The target is a phage tail assembly chaperone from Pseudomonas.

Target sequence: MPKISIQQKPTFKQDVEIPQVGGPAVKVPFTFNFLTRDQIAEFVDDEMNHGRELADVIRDGDATVKDLTARSVEFQVKQLKQIIAGWGFDDELNDENIRALVCSAANVPDTIVAAYKNAYQGARQGN

Starting minibinder sequence: SEEAMRVLQEIVEARDETLRKVEEEGDPEERERVRAWAEYFFGKILQALIDSAALDEIFERRQ

Modelled complex:
Amino acid sequence: MPKISIQQKPTFKQDVEIPQVGGPAVKVPFTFNFLTRDQIAEFVDDEMNHGRELADVIRDGDATVKDLTARSVEFQVKQLKQIIAGWGFDDELNDENIRALVCSAANVPDTIVAAYKNAYQGARQGN
Amino acid sequence: SEEAMRVLQEIVEARDETLRKVEEEGDPEERERVRAWAEYFFGKILQALIDSAALDEIFERRQ
């Protein structure tokens, strides 16, 4: 039986319906992190700052679609690195493959993050 | 949270201003393209923040 540590990194499992090109969504198992108090605050702050930045750039007319997409990619890579502890894709979980996922499938990062947020509330409440 | 609500309101105002400016564009093709992208990006931003505000609120209640 493994020893219990106060520095345990709790996780929870969640299947995510991943959209596919030319086919039905596929259920992929994920292991997600329960973020600490500080990590949740950082996650929310980063989302607010990112949203504010994009809104300003769009309103001011200073950025192209390419710039907005690049900013979104970098932000989504950061989010996925924070919340994913494991995934059921055949590819190794690492920074390079997270970026490849974000760049190759525009709706997939949003789907994963939304699934995380919904499942997190349920897992915290002991459901 | 109060901060999240203020940020949401700022983003809604930016969206409304952007969509209003789009209607002033004379070229119909450009107007439709810009409207589509503005609605896409603002929709994603606003939904993400609404979801995260609920998450942050649950965390705060435990304090």

All structures and binding effects here are computed predictions that only experiments could confirm.

In the first trial, the binder edit Trp37Ile is expected to help. This residue lies in the binder's second helix, and both side chains rest against target Val65, so a compact aliphatic group may suit that small hydrophobic partner better than a broad indole. The contacts do not fully explain the gain, since binder Ile11, Asp51 and Asp56 lose touch with target Ala55, Lys117 and Val44, respectively. The variant becomes the baseline, the best design so far.

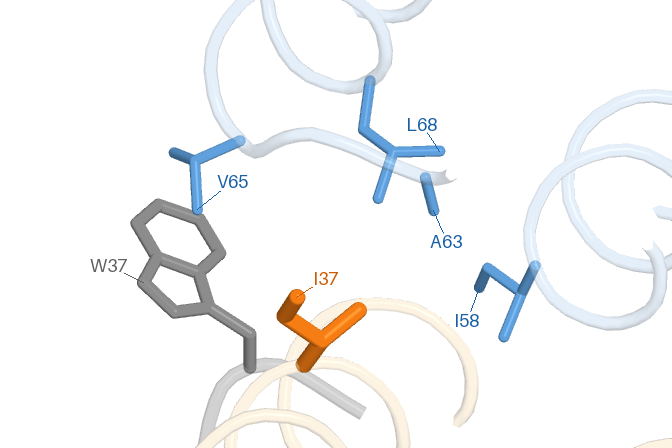
Trp37Ile beside target Ile58, Val65 and Leu68, with the old side chain in gray, the new one in orange and target residues in blue. Throughout, dashed lines are the polar contacts of just the one model drawn; a bond that most other predictions lack is treated as absent in the text.

Trial 2, Asp56Gln, is expected to make little difference. The aspartate has no consistent partner in the baseline, whereas the longer, neutral glutamine reaches target Val44. Elsewhere, binder Lys44 gains packing against target Asp110 while binder Ile45 loses target Leu54, changes that may offset each other. The edit is not kept.

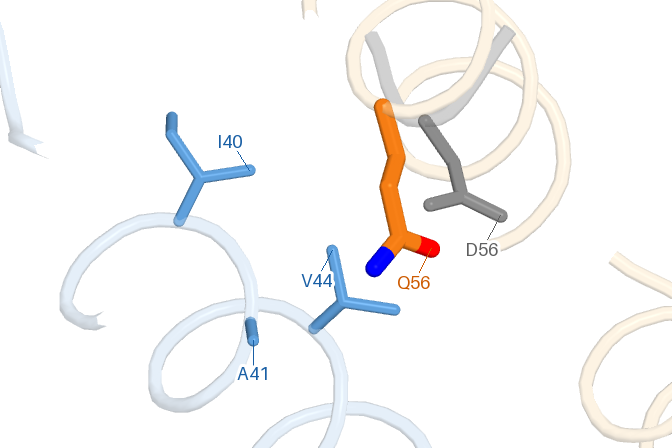
Asp56Gln with target Ile40, Ala41 and Val44.

Trial 3 combines Ile37Asp with Ser52Lys and is expected to hurt greatly. In the baseline, binder Ile37 covers target Val65, and binder Ser52 hydrogen-bonds to target Glu47 and Lys117. The variant cannot be placed reliably on the target. A charge beside the valine, or a long cation in the serine's place near Lys117, could each be responsible, and both edits are dropped.

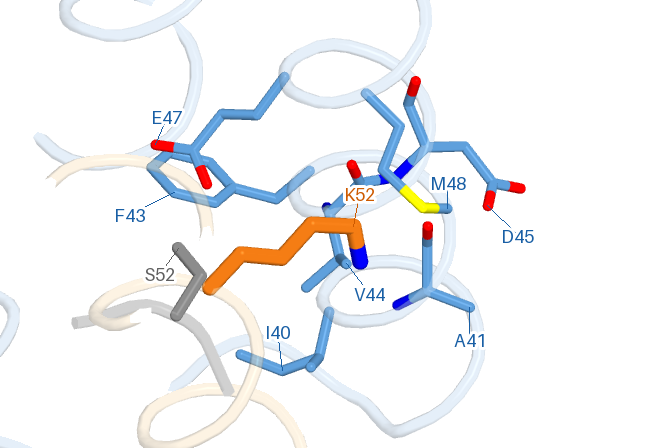
Ser52Lys, with the variant laid onto the earlier design's pose, near target Phe43, Val44, Glu47 and Met48.

With Ile58Ala, trial 4 leaves predicted binding about the same. The binder's isoleucine leans on target Gln121, which the alanine only grazes, so bulk here appears to contribute little. The baseline stands.

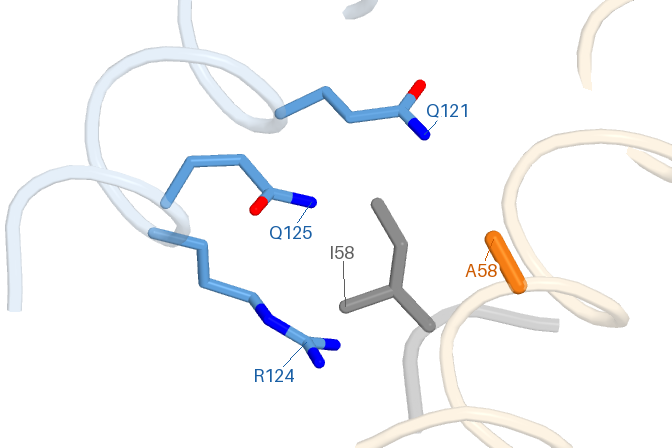
Ile58Ala with target Gln121, Arg124 and Gln125.

Val7Glu and Leu55Tyr, paired in trial 5, are expected to hurt severely. Binder Val7, in the first helix, normally sits against target Met48 and Arg52, and binder Leu55 against target Tyr120. No dependable binding arrangement emerges for the variant. Glutamate may be costly to bury beside methionine, or the tyrosine hydroxyl may fit poorly, but the effects cannot be separated. Neither edit is retained.

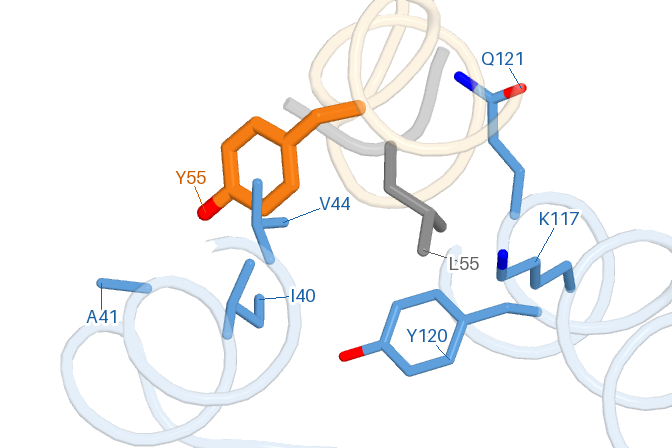
Leu55Tyr among target Ile40, Val44, Lys117 and Tyr120.

Trial 6 introduces Ala53Phe, Asp56Gln and Arg62Ser, which together are expected to help. None of the replaced residues engages the target steadily in the baseline. Now binder Phe53 lies across target Val44 and Met48, binder Gln56 meets target Ile40 and Val44, and binder Ser62 hydrogen-bonds to target Arg124. Binder Ala14 and Phe41 also pick up target Arg59 and Ile58, respectively. Fuller coverage of hydrophobic surface is a plausible cause, although no single edit can be credited, and Asp56Gln alone makes little difference. All three enter the baseline.

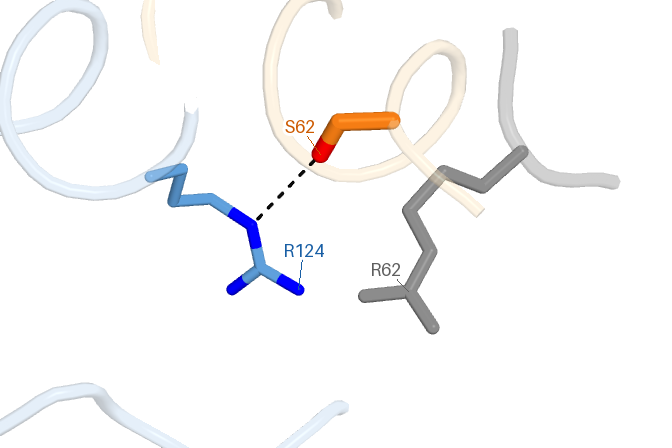
Arg62Ser beside target Arg124, with the old binder laid onto the new pose.

In trial 7, Ile45Ser is expected to hurt greatly. Midway along the second helix, binder Ile45 fits against target Gly51 and Leu54, which serine scarcely reaches. Glycine has no side chain and leaves a hollow on a helix surface, and the small, polar serine probably fails to fill it. Binder Val7, Ala14 and Phe41 also lose contacts, though binder Thr18 gains one with target Ile58. The baseline keeps its isoleucine.

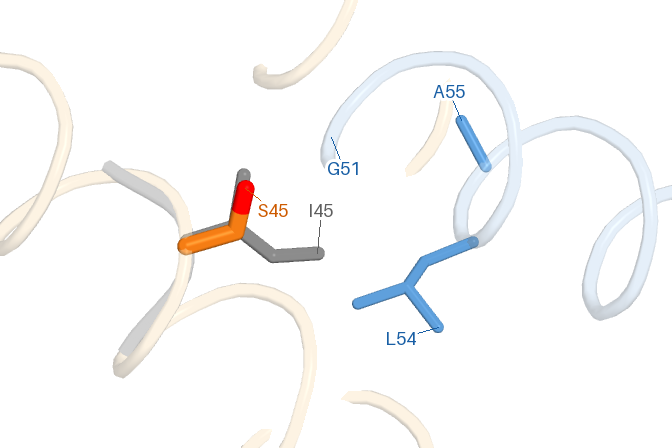
Ile45Ser facing target Gly51, Leu54 and Ala55.

Trial 8 makes the edits Phe41Leu and Ile45Tyr, a combination expected to hurt badly. The baseline sets binder Phe41 against target Ile58 and Leu68, and binder Ile45 over target Gly51 and Leu54, but the variant's placement is too uncertain to assign contacts. Tyrosine may overfill the hollow that serine seems to underfill, and leucine may cover less than the ring it replaces. Both edits are discarded.

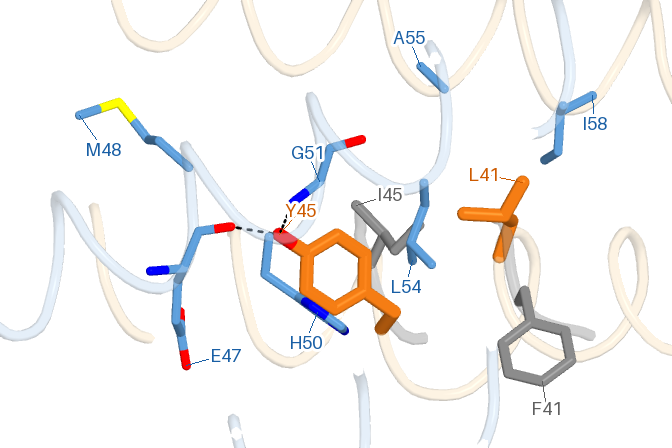
Ile45Tyr and Phe41Leu with target Gly51, Leu54, Ala55 and Ile58.

Ser62Asp, in trial 9, is expected neither to help nor to hurt. The hydrogen bond to target Arg124 becomes a salt bridge, while binder Phe59 loses its contact with that arginine. The exchange may be an even one, as exposed charge pairs often add little in water. Serine stays in the baseline.

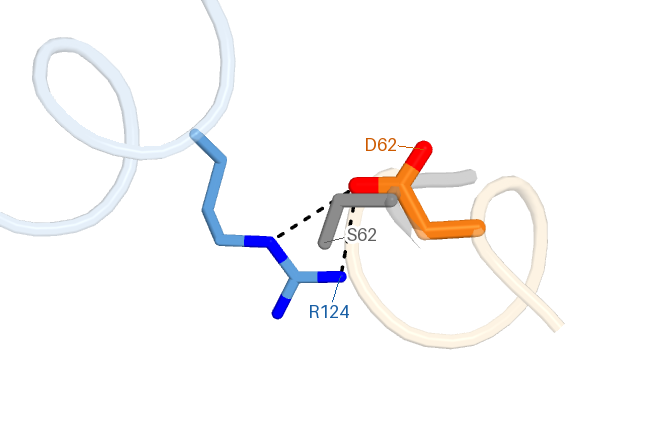
Ser62Asp next to target Arg124.

Trial 10 joins Ile58Ala to Phe59Val and is expected to help. Binder Ala58 still contacts target Gln121. Binder Val59 keeps the phenylalanine's contacts with target Arg37, Ile40 and Tyr120 but gives up Thr36 and Arg124. Meanwhile, binder Ser52 gains target Val44, and binder Ile11 loses target Gly51. Smaller side chains may let this end of the helix settle more comfortably. The neutral result for Ile58Ala alone points toward the valine, but it comes from an earlier baseline, so a joint effect remains possible. Both edits are carried forward.

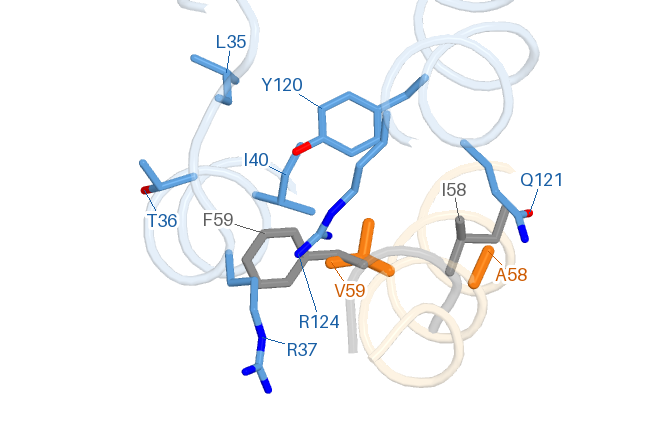
Phe59Val and Ile58Ala among target Arg37, Ile40, Tyr120, Gln121 and Arg124.

Little change is expected from Glu3His in trial 11. Near the binder's amino terminus, histidine lies against target Met48, which glutamate only brushes. Binder Val7, Leu49 and Phe53 already contact that methionine, perhaps leaving little to gain. The baseline is unchanged.

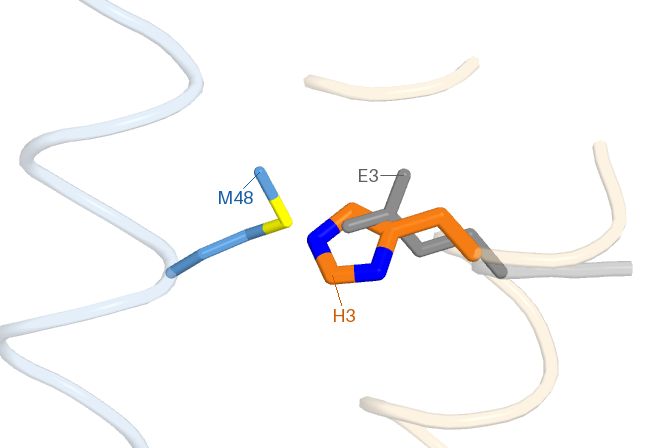
Glu3His beside target Met48.

Trial 12 brings together Glu10Arg, Ile37Val and Phe42Asp, and is expected to hurt severely. The binder shifts on the target, and none of the new residues finds a lasting partner. Gone are binder Glu10's salt bridge to target Arg52, binder Ile37's contact with target Val65, and binder Phe42's packing against target Ala55 and Ile58, along with further contacts from the first helix. Repulsion between arginines and a carboxylate facing nonpolar surface are both plausible causes. The edits are set aside.

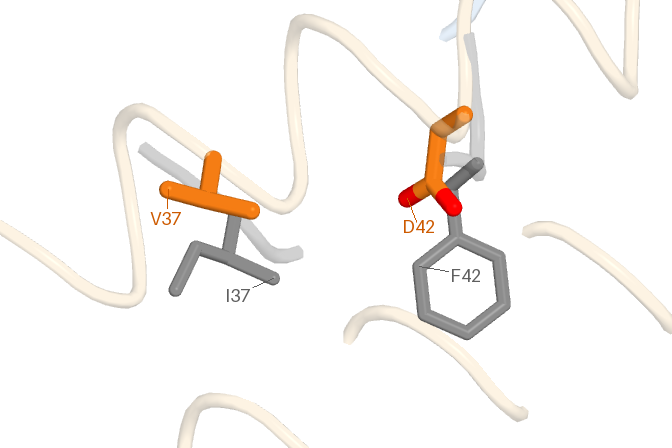
Ile37Val and Phe42Asp, with the old binder laid onto the new pose and no target residue near enough to draw.

In trial 13, Ser52Pro with Leu55Ala is expected to hurt greatly. Proline loses the serine's contact with target Val44 and its hydrogen bonds to target Glu47 and Lys117, and it may also distort the helix. Alanine loses the leucine's hold on target Ile40 and Tyr120. Neighbouring binder Phe53 and Gln56 shed contacts too, and a new salt bridge from binder Glu17 to target Arg59 evidently does not compensate. Neither edit is kept.

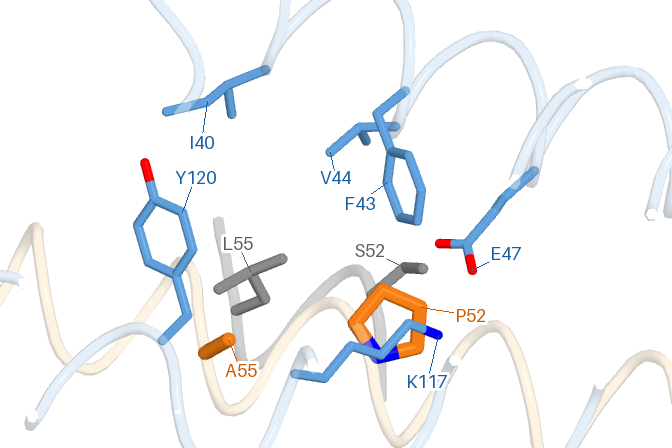
Ser52Pro and Leu55Ala with target Ile40, Val44, Glu47, Lys117 and Tyr120.

Glu17Leu, Leu49Lys and Gln63Met make up trial 14, which is expected to hurt badly. In the baseline, binder Glu17 lies along target Arg59, binder Leu49 meets target Glu47 and Met48, and the binder's terminal Gln63 only skims target Arg37 and Arg124. The variant yields no trustworthy complex. A charge replacing the central leucine is a reasonable suspect, though the other edits cannot be excluded. The baseline is retained.

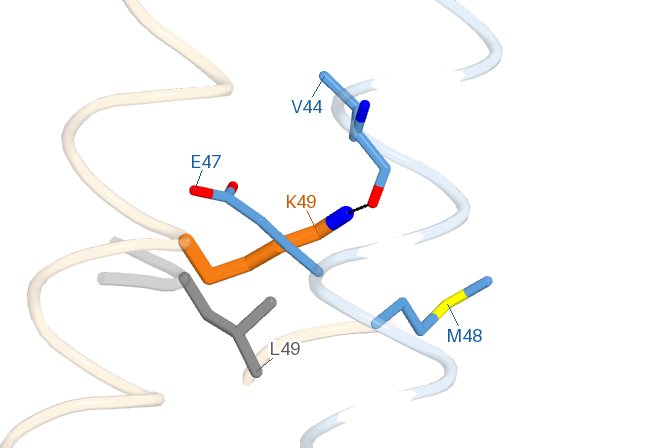
Leu49Lys facing target Val44, Glu47 and Met48.

Trial 15, Glu3Asn, is expected to leave binding much as it is. Both side chains make only glancing contact with target Met48, and together with the histidine result this suggests a tolerant position at the rim. The edit is not adopted.

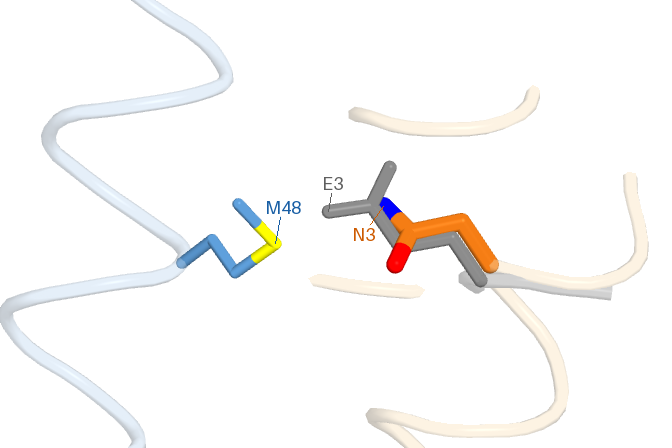
Glu3Asn beside target Met48.

In trial 16, Leu55Phe is expected to have no appreciable effect. The ring keeps the leucine's contacts with target Ile40 and Tyr120 and extends to target Phe43 and Lys117. Binder Ser62 and the backbone of binder Ala58 gain hydrogen bonds to target Gln121, while binder Ser52 loses target Val44. Leucine apparently supplies enough hydrophobic surface already, and it remains in the baseline.

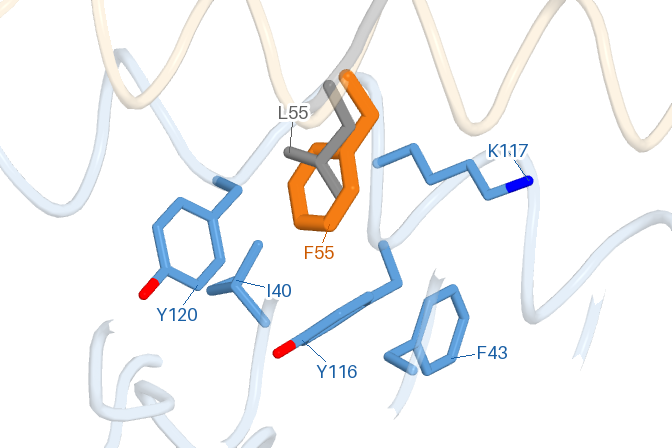
Leu55Phe among target Ile40, Phe43, Lys117 and Tyr120.

The best design overall is the baseline set in trial 10, which carries Trp37Ile, Ala53Phe, Asp56Gln, Ile58Ala, Phe59Val and Arg62Ser and is predicted to bind far better than the starting design.

Final sequence: SEEAMRVLQEIVEARDETLRKVEEEGDPEERERVRAIAEYFFGKILQALIDSFALQEAVERSQ

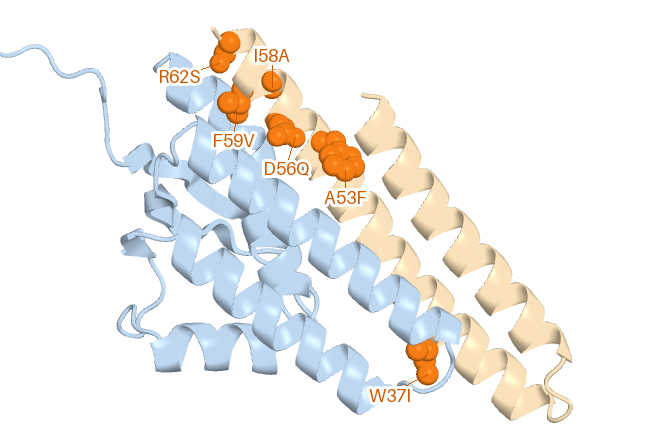
The whole final complex, with the target in pale blue, the binder in pale orange and side chains that differ from the start as orange spheres.

The predictions favor a binder whose second helix presents a well-fitted hydrophobic face. The clearest evidence is for isoleucine at binder position 45, over target Gly51 and Leu54, and for isoleucine rather than tryptophan at position 37, against target Val65. Grouped edits suggest, less directly, phenylalanine at binder positions 41, 42 and 53, leucine at 49 and valine at 59, while position 55 accepts leucine or phenylalanine. The favored polar partners are a small hydrogen-bonding serine at binder position 52, between target Glu47 and Lys117, and an acidic residue at binder position 10, opposite target Arg52. Binder Val7 adds nonpolar packing from the first helix, whereas binder positions 3, 56, 58 and 62 tolerate the single edits tried.

The predictions disfavor a small polar residue at binder position 45 and, on the evidence of combined edits, tyrosine there, new charges on the hydrophobic face and proline within the contacting helix. Extra contacts alone do not reliably improve predicted binding, which appears to depend more on matching each side chain's size and polarity to the surface opposite it.